This site on an Asgard group SCP2 domain-containing protein mixes greasy side chains with lysines, arginines and exposed backbone, so a binder must cover nonpolar surface while accommodating polar neighbours. All structures and outcomes here come from computed models of the complex, not from measurements.

Target sequence: MTHDLLELMRERLAIGLEREATIDAIEGWERTAQLTLKEGPVYHFIVKDNTITLHEGPLDDADMRIQSDEETIRKLFLEEMSATAALFKRKLKVKGSTSDLMKLRHIF

Starting minibinder: DEELIEGLSEEEKEILREILDSFFDHFMIAYAPEINAWDGWDDDSEEGEAEYQRIFDKAFEKPLKAVFKEFAEYANLLEIMLKLLA

Predicted structure:
Amino acid sequence: MTHDLLELMRERLAIGLEREATIDAIEGWERTAQLTLKEGPVYHFIVKDNTITLHEGPLDDADMRIQSDEETIRKLFLEEMSATAALFKRKLKVKGSTSDLMKLRHIF
Amino acid sequence: DEELIEGLSEEEKEILREILDSFFDHFMIAYAPEINAWDGWDDDSEEGEAEYQRIFDKAFEKPLKAVFKEFAEYANLLEIMLKLLA
Repeated sequence: MTHDLLELMRERLAIGLEREATIDAIEGWERTAQLTLKEGPVYHFIVKDNTITLHEGPLDDADMRIQSDEETIRKLFLEEMSATAALFKRKLKVKGSTSDLMKLRHIF
Repeated sequence: DEELIEGLSEEEKEILREILDSFFDHFMIAYAPEINAWDGWDDDSEEGEAEYQRIFDKAFEKPLKAVFKEFAEYANLLEIMLKLLA
């Protein structure tokens, strides 16, 4: 059965944070991202203290902004679609500084 | 996507990854300034979506030129990149 999206994202984040590559990518990085889904829900991520935490609700001054839909986000966290593929197939919209956006391929 | 890379050597897969990474970086260099200068990010209308798509499509031109120049000797891998991005 399909997991609730919030539960899925938290579960997959916990798994990802056990990987050395993920920890290396976010080492010393302090950034925030807002994720807005077409279906309505809004979440935000906080990258700080060598971890990533997920929170419900908007974050007005987020460093990065991401817009997508539930199906795409589910595929990303299940590793069924890469962030690069989602972006170029127009299923993922991103906004942020050039350096922050370039770092996304190292994290997803 | 796995069909497109099936039959490539491990060296060719590594080079293809480098090509895709370079394309991604060049795209973000072209894309990020334009998307940040646009004040319609939160515009859900058809007009807002159309403008986003215009910005996105325009940002592809420079990455293609850059990647084809950088990796000119890897024509087969550049063709695979184009198919993966389609």

Each round mutates the parent, the best design so far. Residues belong to the binder unless marked as the target's.

What happens with proline in place of Asp25 and asparagine in place of Phe60? The variant ranks worse. Both Asp21 and position 25 lose salt bridges to target Arg105, and Asn60 scarcely reaches target Phe88. Proline may also strain helix 2, but either mutation could be responsible.

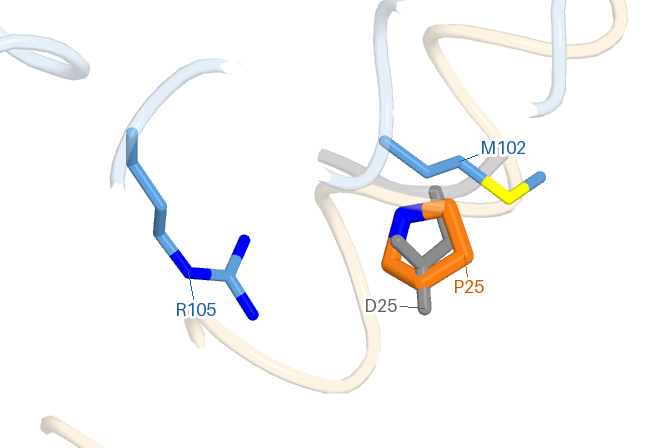
Proline in place of Asp25 beside target Met102 and Arg105, with the old side chain gray, the new orange and target residues blue. These views use one predicted model apiece and draw its polar contacts as dashes; the description keeps to bonds found in a majority of the models.

How does isoleucine in place of Phe56 fare? Predicted affinity decreases. From helix 3, phenylalanine spans target Leu87, Phe88 and Arg90, whereas isoleucine meets only target Phe88. The shorter, branched side chain probably covers this patch less well.

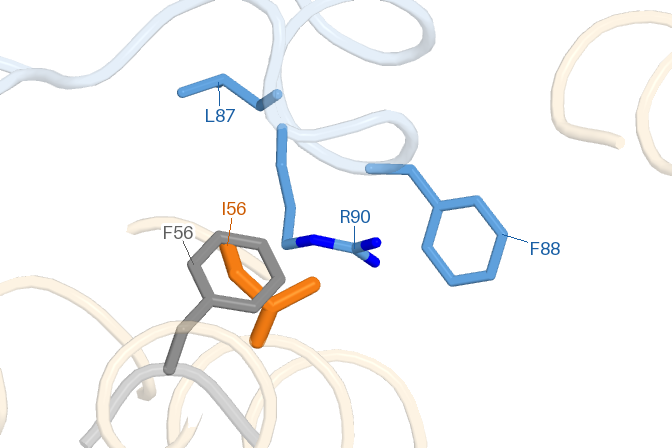
Isoleucine in place of Phe56, with target Leu87, Phe88 and Arg90.

What about leucine in place of Phe23 and tryptophan in place of Phe24? This helix 2 pair outperforms the parent in silico and is carried forward. Leu23 keeps target Phe88 and adds target Thr84. Trp24 retains the old contacts, reaches target Ala83, Leu92 and Leu104, and hydrogen-bonds to the backbone of target Leu101. Its larger ring and NH donor plausibly explain the gain, though neither mutation is tested alone.

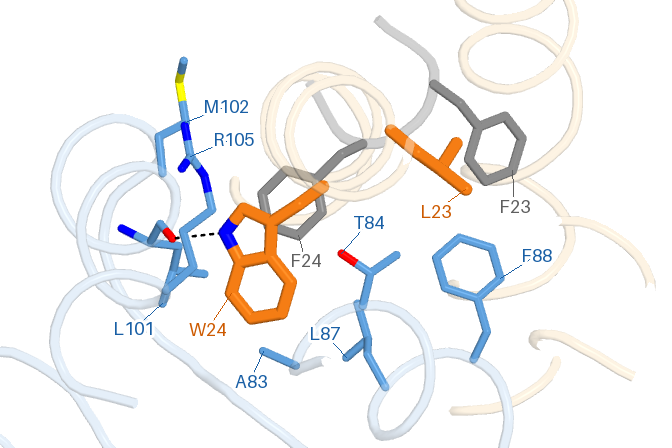
Leucine and tryptophan in place of Phe23 and Phe24, near target Thr84, Leu87, Phe88 and Leu101.

What follows from tyrosine in place of Pro33 and aspartate in place of Ile35? Together they are predicted to destabilize the complex. Tyr33 finds no lasting partner, and Asp35 trades packing against target Lys95 for a salt bridge. Leu23 and Phe27 also lose target Phe88, suggesting that helix 2 sits differently.

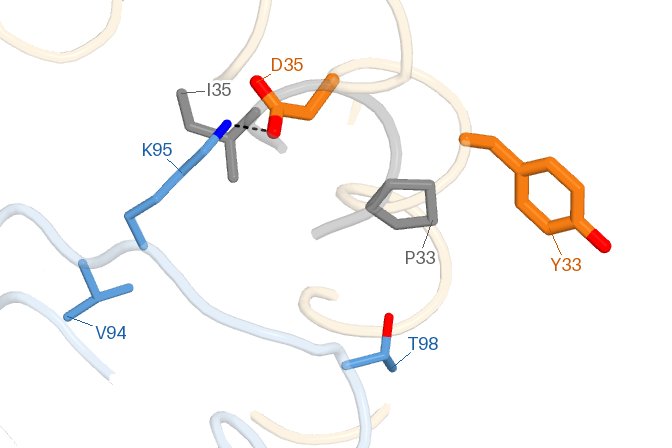
Tyrosine and aspartate in place of Pro33 and Ile35, near target Val94, Lys95 and Thr98.

And leucine in place of Ala32 with aspartate in place of Phe56? The design underperforms in silico. Leu32 extends beyond target Thr98 to target Lys95 and Leu101, but Tyr31 loses the latter. Asp56 gives up target Leu87 and Phe88. Losing this ring again looks costly, although crowding by Leu32 may contribute.

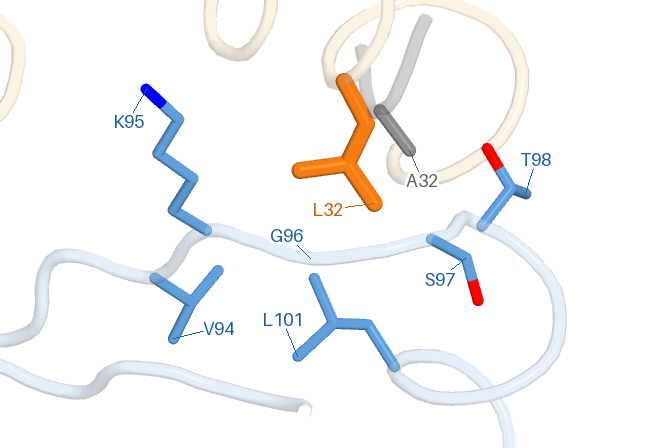
Leucine in place of Ala32, with target Lys95, Thr98 and Leu101.

How do serine in place of Ala32 and proline in place of Ala75 compare? The ranking is essentially unchanged, so the parent stays. Ser32 adds hydrogen bonds to the backbone of target Gly96 and Thr98, perhaps merely replacing bonds to water. Position 75, in helix 4, has no persistent target contact either way.

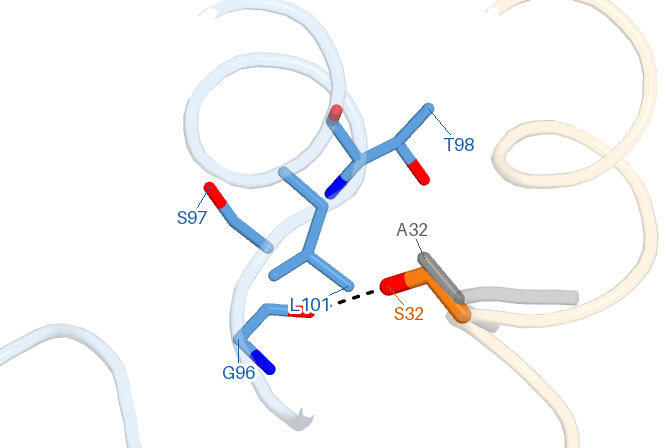
Serine in place of Ala32, with target Gly96 and Thr98.

What comes of leucine in place of Ile29 and tryptophan in place of Leu85? Predicted affinity decreases. Leu29 keeps target Thr98 and adds target Met102, while Trp85 covers target Thr84, Ala85 and Phe88 just as leucine does. Phe27 loses target Phe88, so the added bulk may disturb nearby packing.

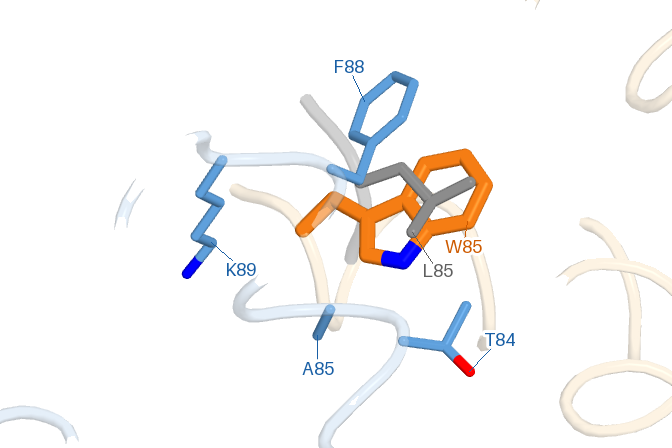
Tryptophan in place of Leu85, with target Thr84, Ala85 and Phe88.

What does isoleucine in place of Leu84 do? It ranks level with the parent and is not kept. This helix 4 position goes from grazing target Ala85 and Lys89 to forming a backbone hydrogen bond with that lysine, without evident benefit.

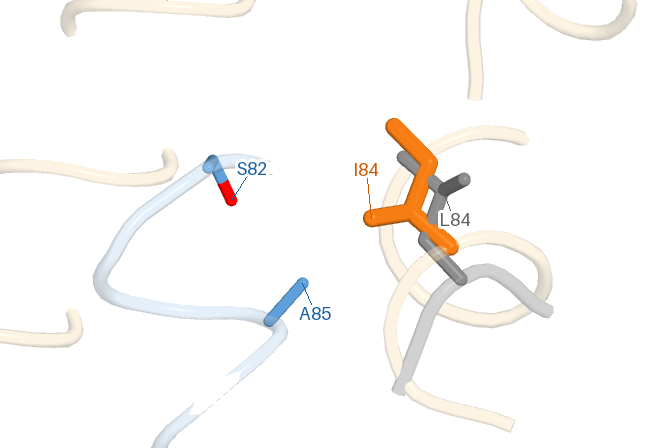
Isoleucine in place of Leu84, with target Ser82 and Ala85.

How about alanine in place of Pro63? Predicted affinity increases, and this variant becomes the parent. Neither residue steadily touches the target, and Leu20, Leu23 and Trp24 lose some interactions, so contacts do not explain the gain. Alanine may steady helix 3 by supplying the backbone NH that proline lacks.

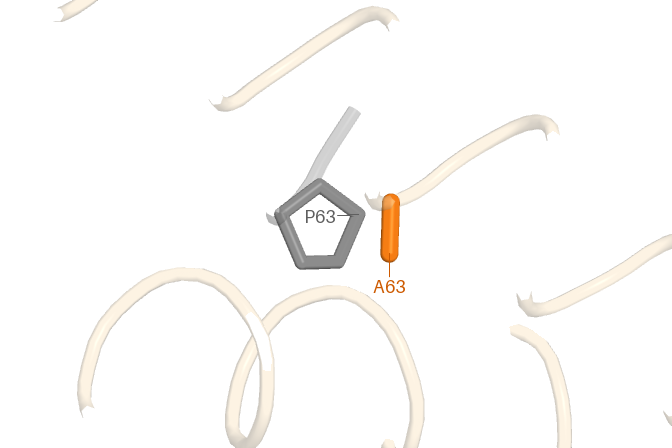
Alanine in place of Pro63, with no target residue near enough to draw.

What is the effect of tyrosine in place of Met28 and glutamate in place of Trp41? The design ranks far worse. Tyr28 keeps methionine's contacts with target Leu87, Leu101 and Met102. The loop residue Trp41 lies across target strand residues Arg65, Gln67, Lys93, Val94 and Lys95; glutamate packs against only the last, though it gains a backbone hydrogen bond there and a salt bridge to target Arg65. Lost ring coverage is the likelier cause, but Tyr28 cannot be excluded.

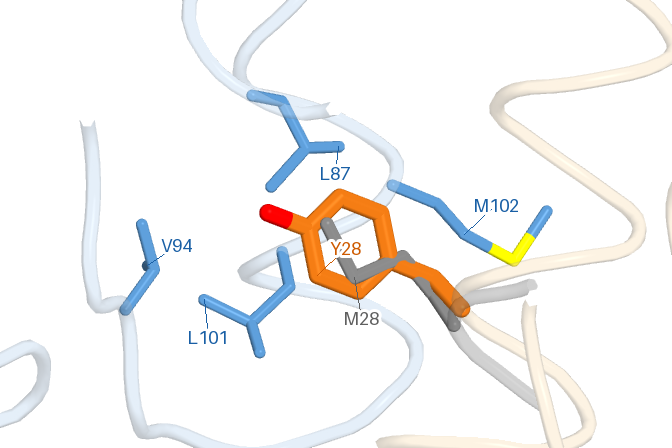
Tyrosine in place of Met28, with target Leu87, Val94, Leu101 and Met102.

Where does tyrosine in place of Ile35 rank? About even with the parent, which stays. Both side chains rest against target Lys95, apparently to similar effect. Asp39 gains a salt bridge to that lysine, while Glu49 loses one to target Lys93.

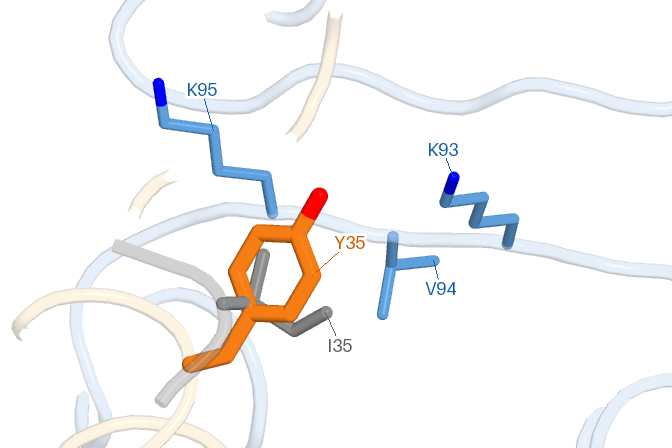
Tyrosine in place of Ile35, with target Lys93, Val94 and Lys95.

What happens with leucine in place of Asp21 and isoleucine in place of Asp25? Predicted affinity hardly moves, and neither is retained. Both salt bridges to target Arg105 disappear, while Ile25 still meets target Met102. The bridges therefore seem dispensable, pointing to proline or Asn60 as the trouble in the first round.

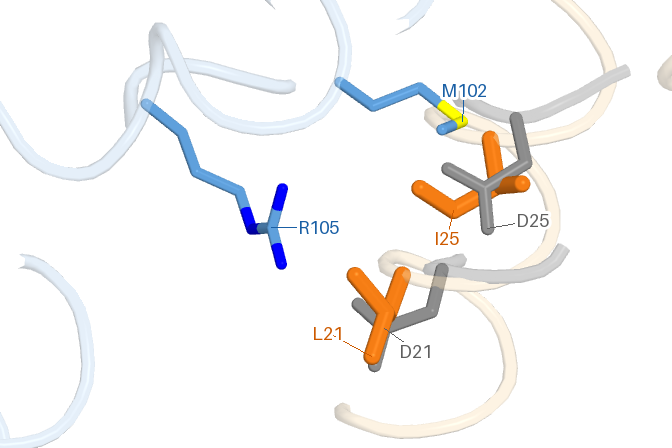
Leucine and isoleucine in place of Asp21 and Asp25, near target Met102 and Arg105.

How do tyrosine in place of Phe27 and phenylalanine in place of Gln53 fare? They roughly match the parent in silico and are set aside. Tyr27 preserves ring contact with target Leu87 and Phe88. Phe53 leans on target Arg90 where glutamine offers a hydrogen bond, possibly an even trade.

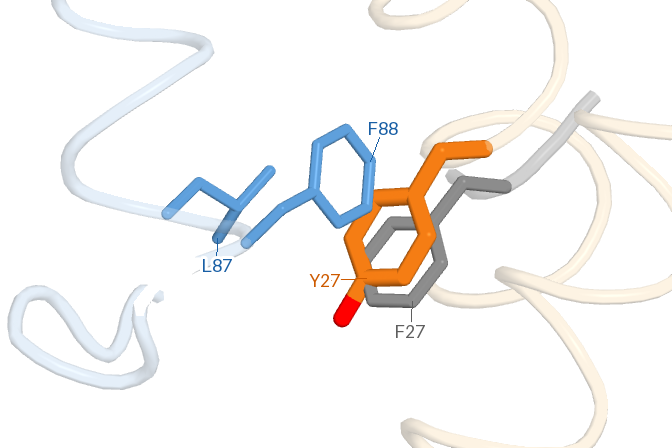
Tyrosine in place of Phe27, with target Leu87 and Phe88.

And glutamate in place of Asp25? The ranking holds steady, leaving the parent in place. The longer acid makes the same contact with target Met102 and the same salt bridge to target Arg105.

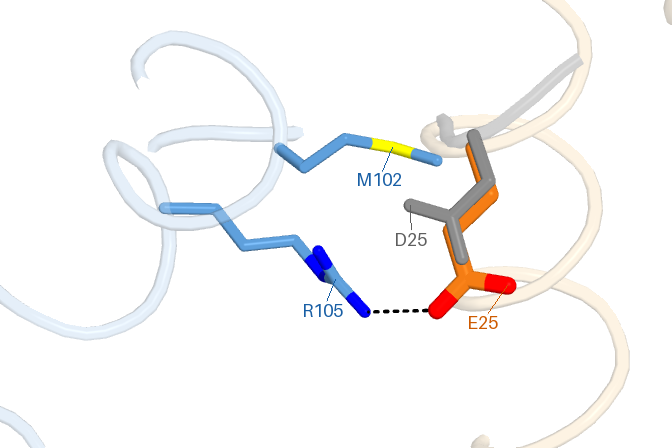
Glutamate in place of Asp25, with target Met102 and Arg105.

What does threonine in place of Ile80 do? Modelled stability of the complex is much the same, so isoleucine stays. Neither side chain consistently engages the target from this helix 4 position.

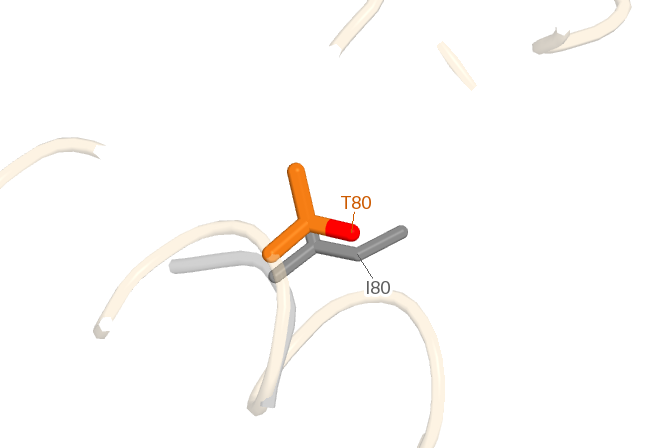
Threonine in place of Ile80, with no target residue near enough to draw.

What about alanine in place of Arg54 and tyrosine in place of Phe60? These helix 3 mutations are predicted to stabilize the complex, and both join the parent. Position 54 remains off the interface, and Tyr60 keeps the ring contact with target Phe88. Elsewhere, Ile29 gains target Met102, Leu85 gains target Ala85, and Trp41 forms a backbone hydrogen bond to target Gln67. The binder may seat more snugly, but neither mutation can be credited separately.

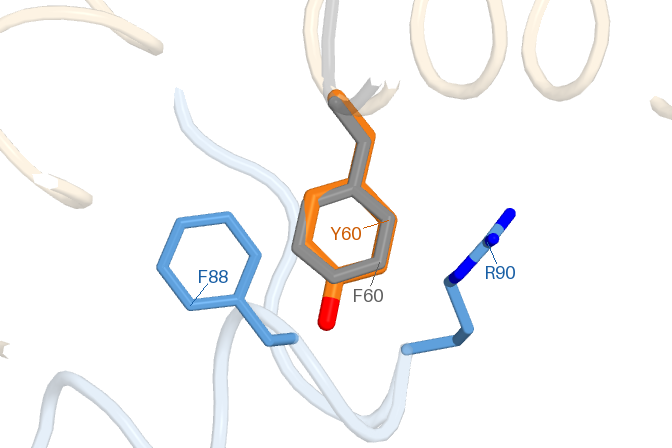
Tyrosine in place of Phe60, with target Phe88 and Arg90.

What follows from phenylalanine in place of Trp41 and methionine in place of Leu84? Predicted affinity is about the same, and the parent stands. Phe41 covers the same strand residues, with its backbone hydrogen bond moving from target Gln67 to target Lys93. Met84, like leucine, only brushes target Lys89. A smaller ring apparently suffices at position 41.

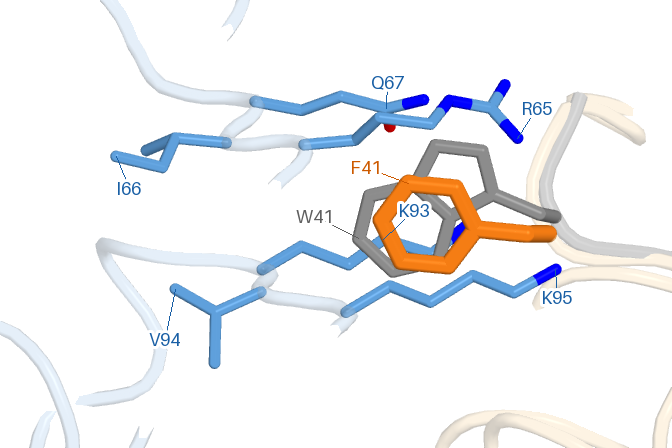
Phenylalanine in place of Trp41, with target Arg65, Gln67, Lys93, Val94 and Lys95.

The best design carries Leu23, Trp24, Ala54, Tyr60 and Ala63. It ranks far better than the start, and its interface is predicted with confidence.

Its sequence: DEELIEGLSEEEKEILREILDSLWDHFMIAYAPEINAWDGWDDDSEEGEAEYQAIFDKAYEKALKAVFKEFAEYANLLEIMLKLLA

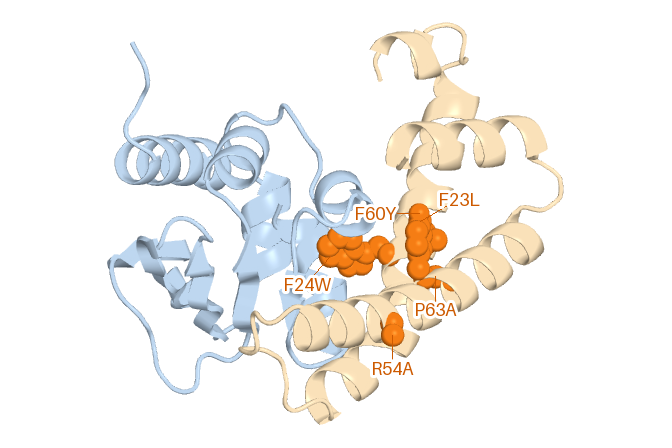
The final complex, with the target pale blue, the binder pale orange and side chains that differ from the start as orange spheres.

Against this target, the predictions favor broad aromatic and nonpolar coverage. Tryptophan at 24, introduced together with leucine at 23, packs against the target's helices and bonds to their backbone. Rings at 27, 56 and 60 gather around target Phe88 with Leu85, while Met28 covers target Leu101 and Met102. Along the target's strands, the models favor tryptophan or phenylalanine at 41. Tyr31 and Asn36 supply hydrogen bonds to target backbone nearby, though neither is varied. Away from the interface, alanine is preferred to proline at 63.

The predictions argue against shrinking Phe56 and, less certainly because the mutations come in pairs, against acids at 35, 41 or 56, proline at 25, asparagine at 60 and tryptophan at 85. Salt bridges to target Arg105 appear optional, and a new polar contact seems a poor exchange for established packing.